The starting design is a 119-residue nanobody (VHH) modelled against a largely helical face of a DUF4258 domain-containing protein from Bacteroidota.

Target sequence: MTFLKRLKFYGFGFGLGLMIVYALFGTRSCVTPNEQKMQELVFQQFQLSEKAKCKLICLRKNEQLLKIELRHFEVNYDVSDVHKKPCGEYFIQPKKEFTSSYNYKLVMRDCDTITRIDDISITSSTTCTCQ

Starting binder sequence: QVQLVESGGGLVQAGGSLRLSCAASGITIINYFVGWYRQAPGKERELVAGIFVRDGSTYYADSVKGRFTISRDNAKNTVYLQMNSLKPEDTAVYYCAALGPNFSTDDYWGQGTQVTVSS

Folding the sequences together gives this model.
Amino acid sequence: MTFLKRLKFYGFGFGLGLMIVYALFGTRSCVTPNEQKMQELVFQQFQLSEKAKCKLICLRKNEQLLKIELRHFEVNYDVSDVHKKPCGEYFIQPKKEFTSSYNYKLVMRDCDTITRIDDISITSSTTCTCQ
Amino acid sequence: QVQLVESGGGLVQAGGSLRLSCAASGITIINYFVGWYRQAPGKERELVAGIFVRDGSTYYADSVKGRFTISRDNAKNTVYLQMNSLKPEDTAVYYCAALGPNFSTDDYWGQGTQVTVSS
Repeated sequence: MTFLKRLKFYGFGFGLGLMIVYALFGTRSCVTPNEQKMQELVFQQFQLSEKAKCKLICLRKNEQLLKIELRHFEVNYDVSDVHKKPCGEYFIQPKKEFTSSYNYKLVMRDCDTITRIDDISITSSTTCTCQ
Repeated sequence: QVQLVESGGGLVQAGGSLRLSCAASGITIINYFVGWYRQAPGKERELVAGIFVRDGSTYYADSVKGRFTISRDNAKNTVYLQMNSLKPEDTAVYYCAALGPNFSTDDYWGQGTQVTVSS
């Protein structure tokens, strides 16, 4: 084989390999660490505190709708205490593009197989009397 | 390839009616929450009505309760929004969304249909 034929052969192999990698992975969406944590929290069974249950009724929502809406929410790691005992504490808020679409925020605890919802904070002028 | 196609928007006088359709292809919507969202100029997007397609449970925003009715036709893989007693404040672009259990990968949106209600 001449040097030029070897170079063309290596170039073809690299080109084909890059095309295969791009075909397999080039159109895949990446899940961010924040989205991965949100999926983990939402996938677990919910345990709502009595306060959180009352707030959810005030919002005129149920747990099923809450889980759907949380797709538009994110973890605010700046105020979360993920090392809190016995369960990490996560503050959950609407994503930036949904800030005006949702009038609530949540405090969740990650207890390994169970997500506790300690509170739901209603950010609108909606009257809600829960204790 | 997943596609949601809205239709049925247009111009209507106050007090009139429109029926929006959301036809899905590339997925079967039985395990999805299908919602109608609207966005008026200068406003954020809001959920107007939704249906859990499997059991038929519905949700309505307070502003449309009693005037709008969401329904499904599983044979046509389609969700409808019947809008009655339309008001000028209902003027917006209406989007259909199909939301499933997997974040991001089951969050499908249509391109939107304009609804304009003249006084």

Nothing here is measured: all structures and effects on binding are computed. Residues are numbered sequentially along each chain, without an antibody numbering scheme.

The binder's CDR3 lies across target Arg71, hydrogen-bonding to it through the backbones of Gly100, Asn102 and Asp106. In the same loop, Phe103 rests against target Met38, Gln39, Val42, Leu70 and Arg71, and Ser104 hydrogen-bonds to target Glu35. Binder Phe33, Phe52, Tyr59 and Leu99 cover a hydrophobic patch around target Leu65 and Ile68. In the framework, Glu44 and Arg45 meet target Ser100 and Ser101, while Asp62 forms a salt bridge with target Arg60, which also lies near the like-charged binder Lys65.

## Trial 1: F103Y

Our calculations indicate that F103Y disfavors complex formation relative to the starting design. The swap adds a hydroxyl to a CDR3 ring seated among target Met38, Val42 and Leu70. The variant cannot be placed reliably, but the cost of burying a polar group in these nonpolar surroundings is a plausible cause.

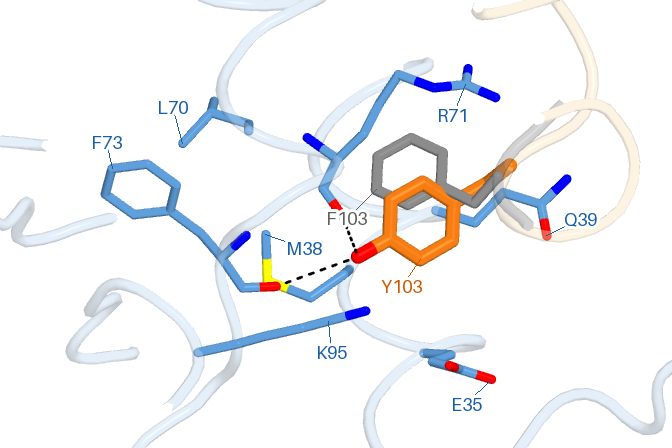
F103Y near target Met38, Gln39, Leu70 and Arg71, with the old side chain in gray, the new one in orange and target residues in blue. In every panel, a dashed line is a polar contact in that particular model; some don't hold up in repeat predictions, and the text doesn't count them.

## Trial 2: D107T

With D107T on the binder, predicted binding is down against the starting design. Asp107 in CDR3 only grazes target Arg71 and His72, and the threonine variant has no dependable placement. So little contact hardly explains the loss, although removing a negative charge near the arginine may weaken electrostatic attraction.

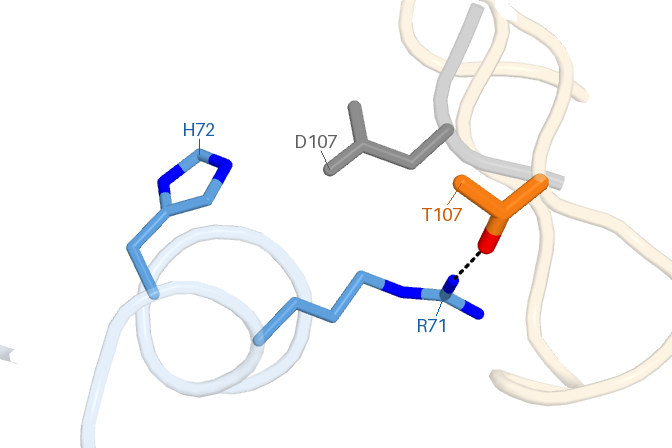
D107T beside target Arg71 and His72.

## Trial 3: F33Y+F52Y+N102Y

The F33Y+F52Y+N102Y variant underperforms the starting design in predicted binding. Phe33 in CDR1 and Phe52 in CDR2 both lean on target Ile68, and each gains a hydroxyl. Binder Asn102, whose backbone bonds to target Arg71, becomes a bulky aromatic residue. The resulting geometry is uncertain, and the loss cannot be assigned to any one swap.

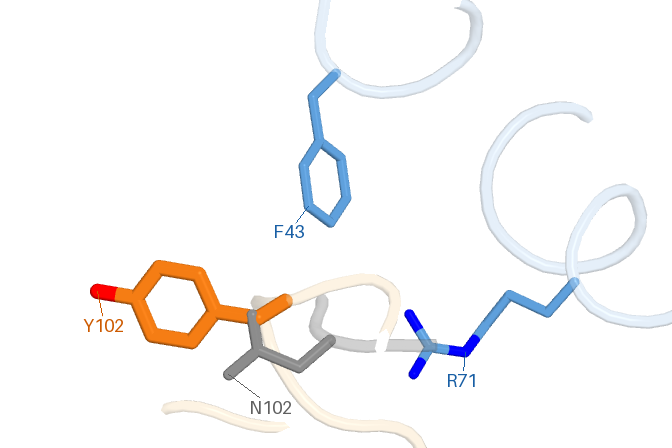
N102Y with target Phe43 and Arg71.

## Trial 4: N102E

N102E is predicted to be unfavorable for binding, so the starting design stays. A glutamate could in principle pair with target Arg71, but the existing hydrogen bond comes from the binder's backbone, which does not ensure that the side chain points toward the arginine. No trustworthy pose emerges to clarify the loss.

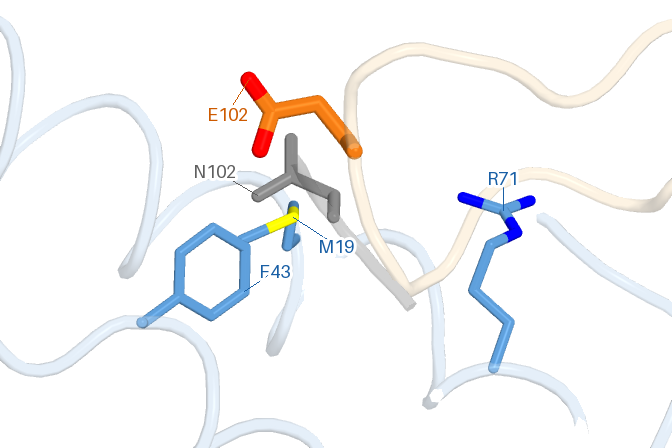
N102E with target Met19, Phe43 and Arg71.

## Trial 5: D55E+Y59A+G100A

If D55E+Y59A+G100A is tested, it is expected to come out behind the starting design. In CDR2, Asp55 only brushes target Gln64, whereas Tyr59 covers target Leu65 with a ring that alanine lacks. In CDR3, Gly100 gains a methyl group beside its backbone bond to target Arg71. Losing the ring may be costly, but the swaps are not separated and the new contacts are unresolved.

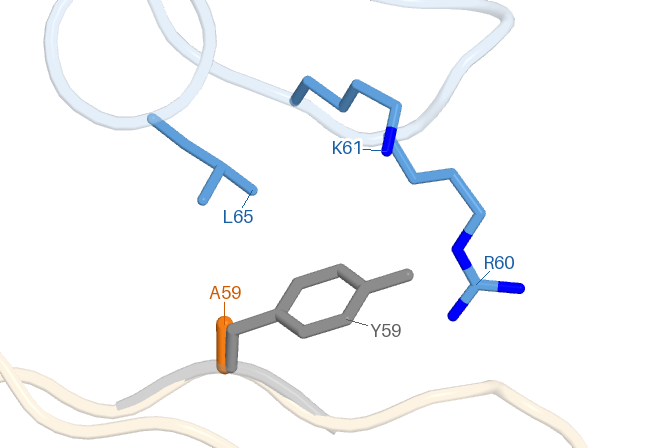
Y59A, with the variant laid onto the earlier design's pose, near target Arg60, Lys61 and Leu65.

## Trial 6: F33M

The calculations indicate that F33M disfavors complex formation compared with the starting design. Binder Phe33 lies against target Leu65 and Ile68, and where methionine would settle is unclear. Both side chains are hydrophobic, so the result suggests that a flat, rigid ring suits this patch better than a flexible chain.

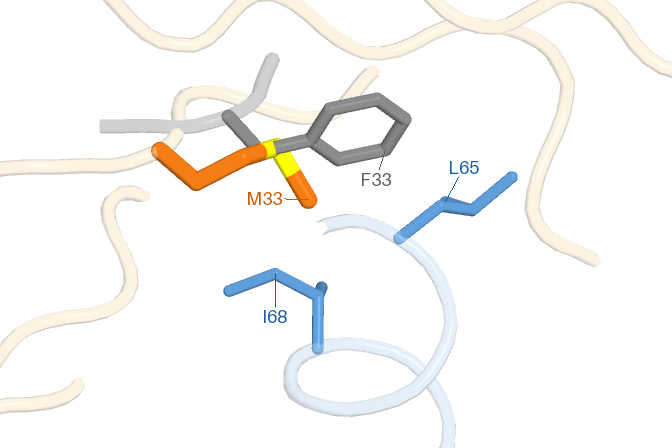
F33M beside target Leu65 and Ile68.

## Trial 7: D106Y

D106Y on the binder brings predicted binding down relative to the starting design. Asp106 in CDR3 reaches target Arg71 through its backbone, an interaction that tyrosine could in principle keep. The large ring may disturb the loop, but without a reliable model of the complex the cause remains open.

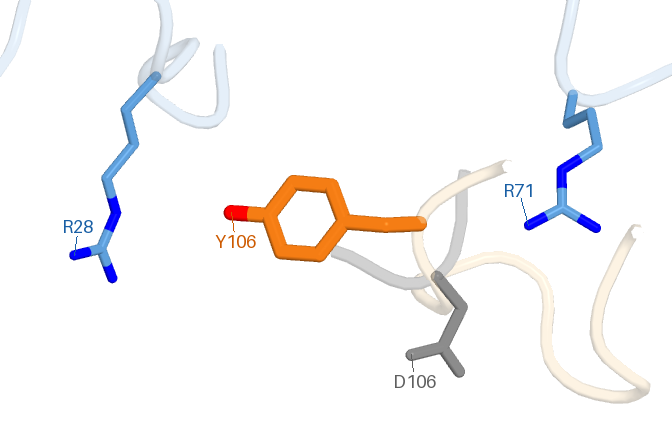
D106Y with target Arg28 and Arg71.

## Trial 8: F103W

The F103W variant outperforms the starting design in predicted binding and becomes the best design so far. Tryptophan keeps the phenylalanine's contacts with target Met38, Gln39, Val42, Leu70 and Arg71, and also reaches target Phe43. The larger indole probably fills this mostly hydrophobic site more completely while preserving aromatic packing.

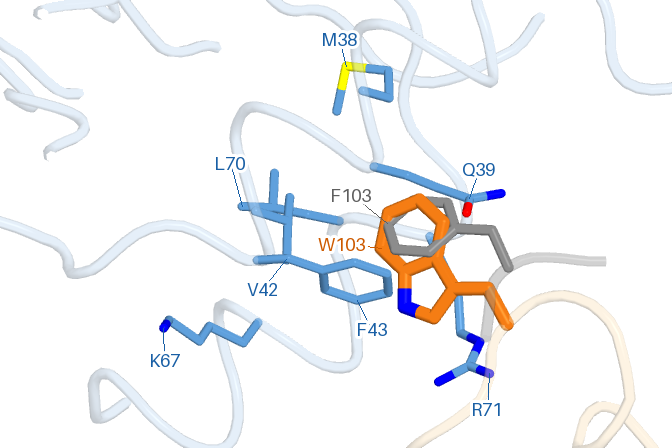
F103W among target Met38, Gln39, Val42, Phe43, Leu70 and Arg71.

## Trial 9: F33W+D55A+W103V

F33W+D55A+W103V is predicted to be strongly unfavorable for binding relative to the F103W design. The swaps enlarge the ring over target Leu65 and Ile68, remove a peripheral acid near target Gln64, and shrink binder Trp103 to valine. The variant has no well-defined pose. Valine is probably too short to span the indole's site, though the other swaps may also contribute.

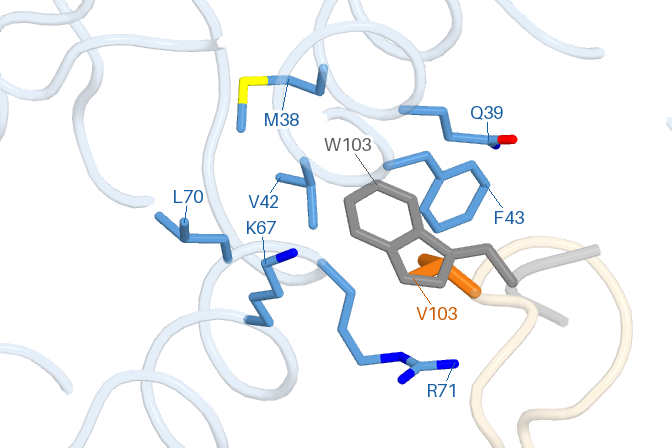
W103V, with the variant laid onto the earlier design's pose, among target Met38, Val42, Phe43 and Leu70.

## Trial 10: N102G+W103F+S104D

If tested, N102G+W103F+S104D is expected to fall far behind the F103W design. In that design, binder Asn102 makes only glancing contact with target Arg71, and Ser104 has no persistent partner. Restoring Phe103 undoes the gain of trial 8, and a flexible glycine and a new charge on either side may add to the cost. The variant's placement is too uncertain to tell.

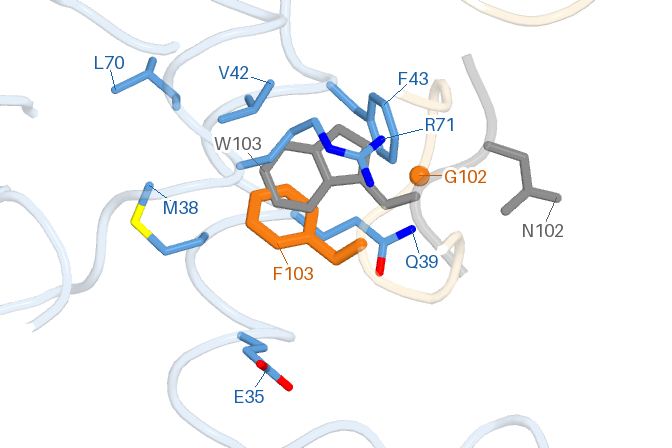
W103F and N102G with target Glu35, Met38, Val42, Phe43 and Arg71.

## Trial 11: W103T

Our calculations indicate that W103T strongly disfavors complex formation compared with the F103W design. A small, polar side chain replaces the indole that spans target Met38, Val42, Phe43 and Leu70. No credible pose results, but this single swap supports the inference that the site needs a large nonpolar surface from the binder.

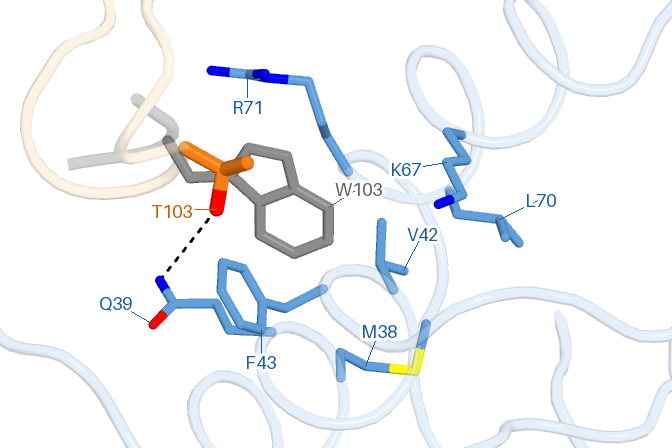
W103T among target Met38, Val42, Phe43, Leu70 and Arg71.

## Trial 12: F52W+L99R+D106T

With F52W+L99R+D106T on the binder, predicted binding is sharply down against the F103W design. Before the swaps, Phe52 sits on target Gln64, Leu65 and Ile68, Leu99 lies against target Ile68 and Arg71, and Asp106 skims that arginine. An arginine at binder position 99 could repel it, and a larger ring at 52 could crowd the helix. Neither effect is isolated, and the new arrangement is unresolved.

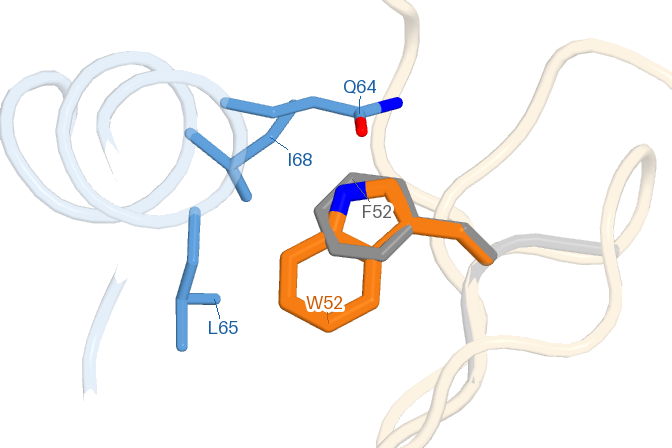
F52W, with the variant laid onto the earlier design's pose, beside target Gln64, Leu65 and Ile68.

## Trial 13: W103D

The W103D variant greatly underperforms the F103W design in predicted binding. Aspartate gives up the indole's broad packing surface and brings a charge to a site lined by target Met38, Val42 and Leu70. The complex cannot be modelled with confidence, but any attraction to target Arg71 appears insufficient to offset lost packing and the cost of desolvating a carboxylate.

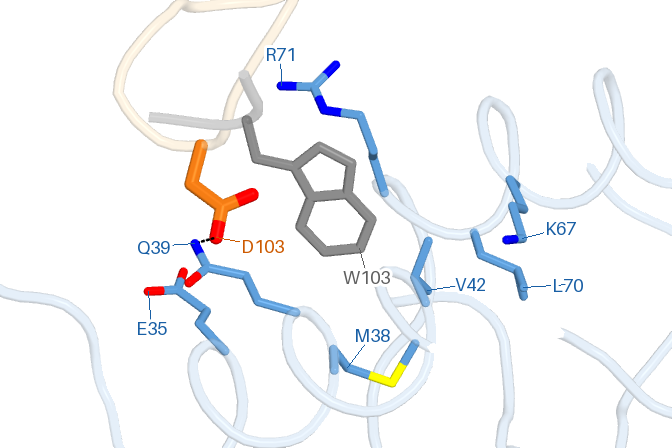
W103D among target Glu35, Met38, Val42, Leu70 and Arg71.

## Trial 14: L99E

L99E is predicted to be highly unfavorable for binding relative to the F103W design. Leu99 in CDR3 contacts both Ile68 and Arg71 of the target, whereas the glutamate's position is undetermined. Although an acid might complement the arginine, the result suggests that nonpolar cover for the isoleucine matters more here.

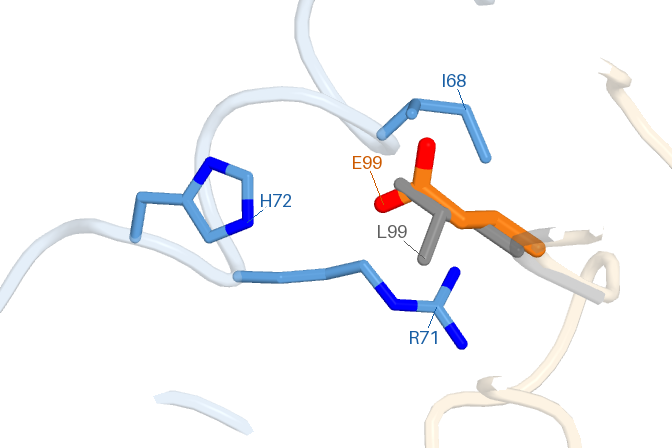
L99E beside target Ile68, Arg71 and His72.

## Trial 15: D106N

If D106N is tested, it is expected to come out far behind the F103W design, which remains the best design so far. The swap removes a charge with little change in size, at a CDR3 residue that scarcely meets target Arg71. The variant yields no dependable pose, and the contacts do not explain so large a loss.

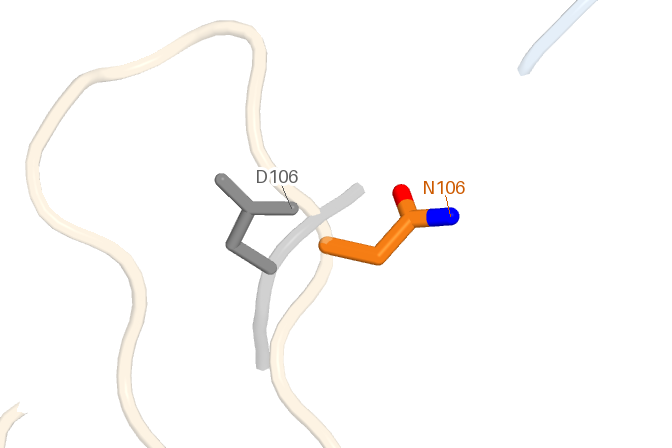
D106N, with the variant laid onto the earlier design's pose and no target residue close enough to be drawn.

## Trial 16: G100V

The calculations indicate that G100V strongly favors complex formation relative to the F103W design, and both swaps are carried forward. Valine keeps the glycine's backbone hydrogen bond to target Arg71, but the binder shifts. Framework Glu44 gains packing against target Phe98 and hydrogen bonds to the backbones of target Thr99 and Ser100, while binder Phe33 loses touch with target Leu65. The branched side chain may restrict CDR3 in a way that seats the framework better.

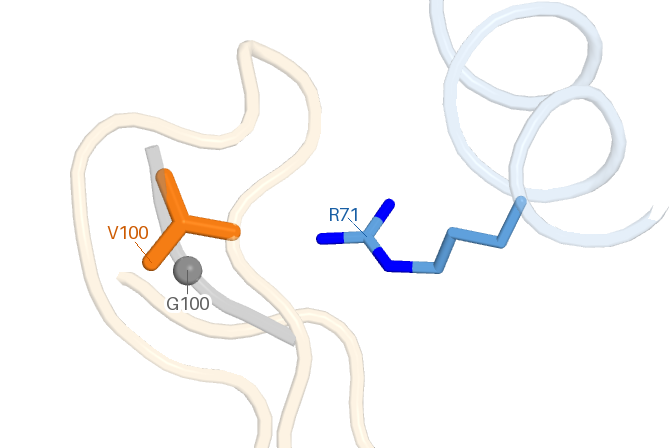
G100V beside target Arg71, with the old binder laid onto the new pose.

## Trial 17: F33Y+D106P+D107E

With F33Y+D106P+D107E on the binder, predicted binding is sharply up against the G100V+F103W design, and all three swaps are kept. Tyr33 covers target Leu65 as well as Ile68, where phenylalanine reaches only the latter. Pro106 lightly touches target Arg71, replacing an aspartate with no stable contact, and may stiffen the loop. Glu107 hydrogen-bonds to target His72, in place of Asp107's packing and salt bridge with target Arg71.

The binder shifts again. Framework Tyr37 gains contact with target Phe98 and a hydrogen bond to target Tyr102, and binder Arg45 pairs backbone to backbone with target Glu97. Binder Glu44 gives up its packing on target Phe98 and Ser100 and its bond to the target Thr99 backbone. No single swap can be credited with the gain.

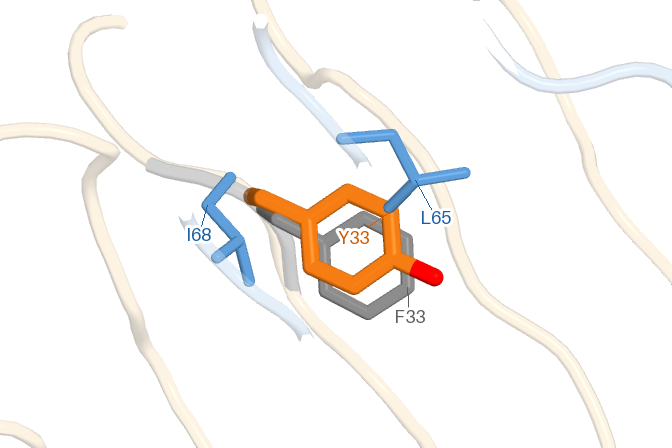
F33Y beside target Leu65 and Ile68, with the old binder laid onto the new pose.

## The final design and what the target favors

The best design overall is F33Y+G100V+F103W+D106P+D107E. Its interface is modelled with confidence, and its predicted binding is far better than that of the starting design.

Final binder sequence: QVQLVESGGGLVQAGGSLRLSCAASGITIINYYVGWYRQAPGKERELVAGIFVRDGSTYYADSVKGRFTISRDNAKNTVYLQMNSLKPEDTAVYYCAALVPNWSTPEYWGQGTQVTVSS

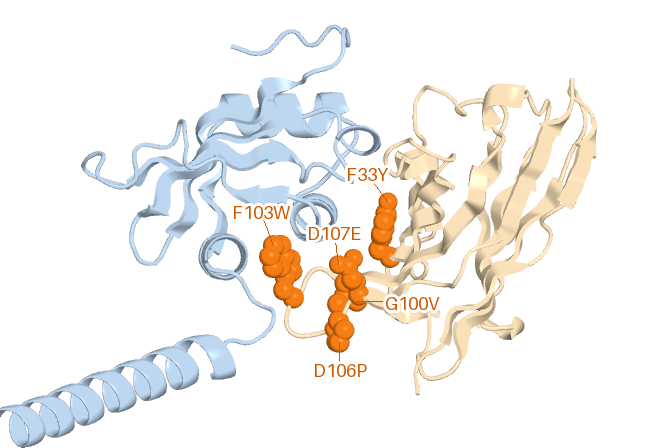
The whole final complex, with the target in pale blue, the binder in pale orange and the side chains that differ from the start as orange spheres.

The predictions favor a large aromatic residue at binder position 103. Tryptophan lies against target Met38, Gln39, Val42, Leu70 and Arg71 in the final model and hydrogen-bonds to the backbone of target Lys67. The target's Leu65 and Ile68 patch is well served by aromatic rings at binder positions 33, 52 and 59, together with the nonpolar Leu99 and Pro101.

Target Arg71 is held by the backbones of binder Val100, Asn102 and Thr105, which suggests that loop shape matters more there than added negative charge. Valine at 100 is favored as a single swap, whereas Tyr33, Pro106 and Glu107 are supported only as a set. Framework Tyr37, Glu44, Arg45, Leu47 and Trp109 extend the interface along target Glu97 to Tyr102 through packing and hydrogen bonds, although no trial varies them.

The predictions argue against tyrosine or small polar residues at binder position 103, glutamate at 99 or 102, and methionine at 33. They also disfavor tyrosine or asparagine at 106 and threonine at 107, so CDR3 positions with little direct contact should not be assumed free to change.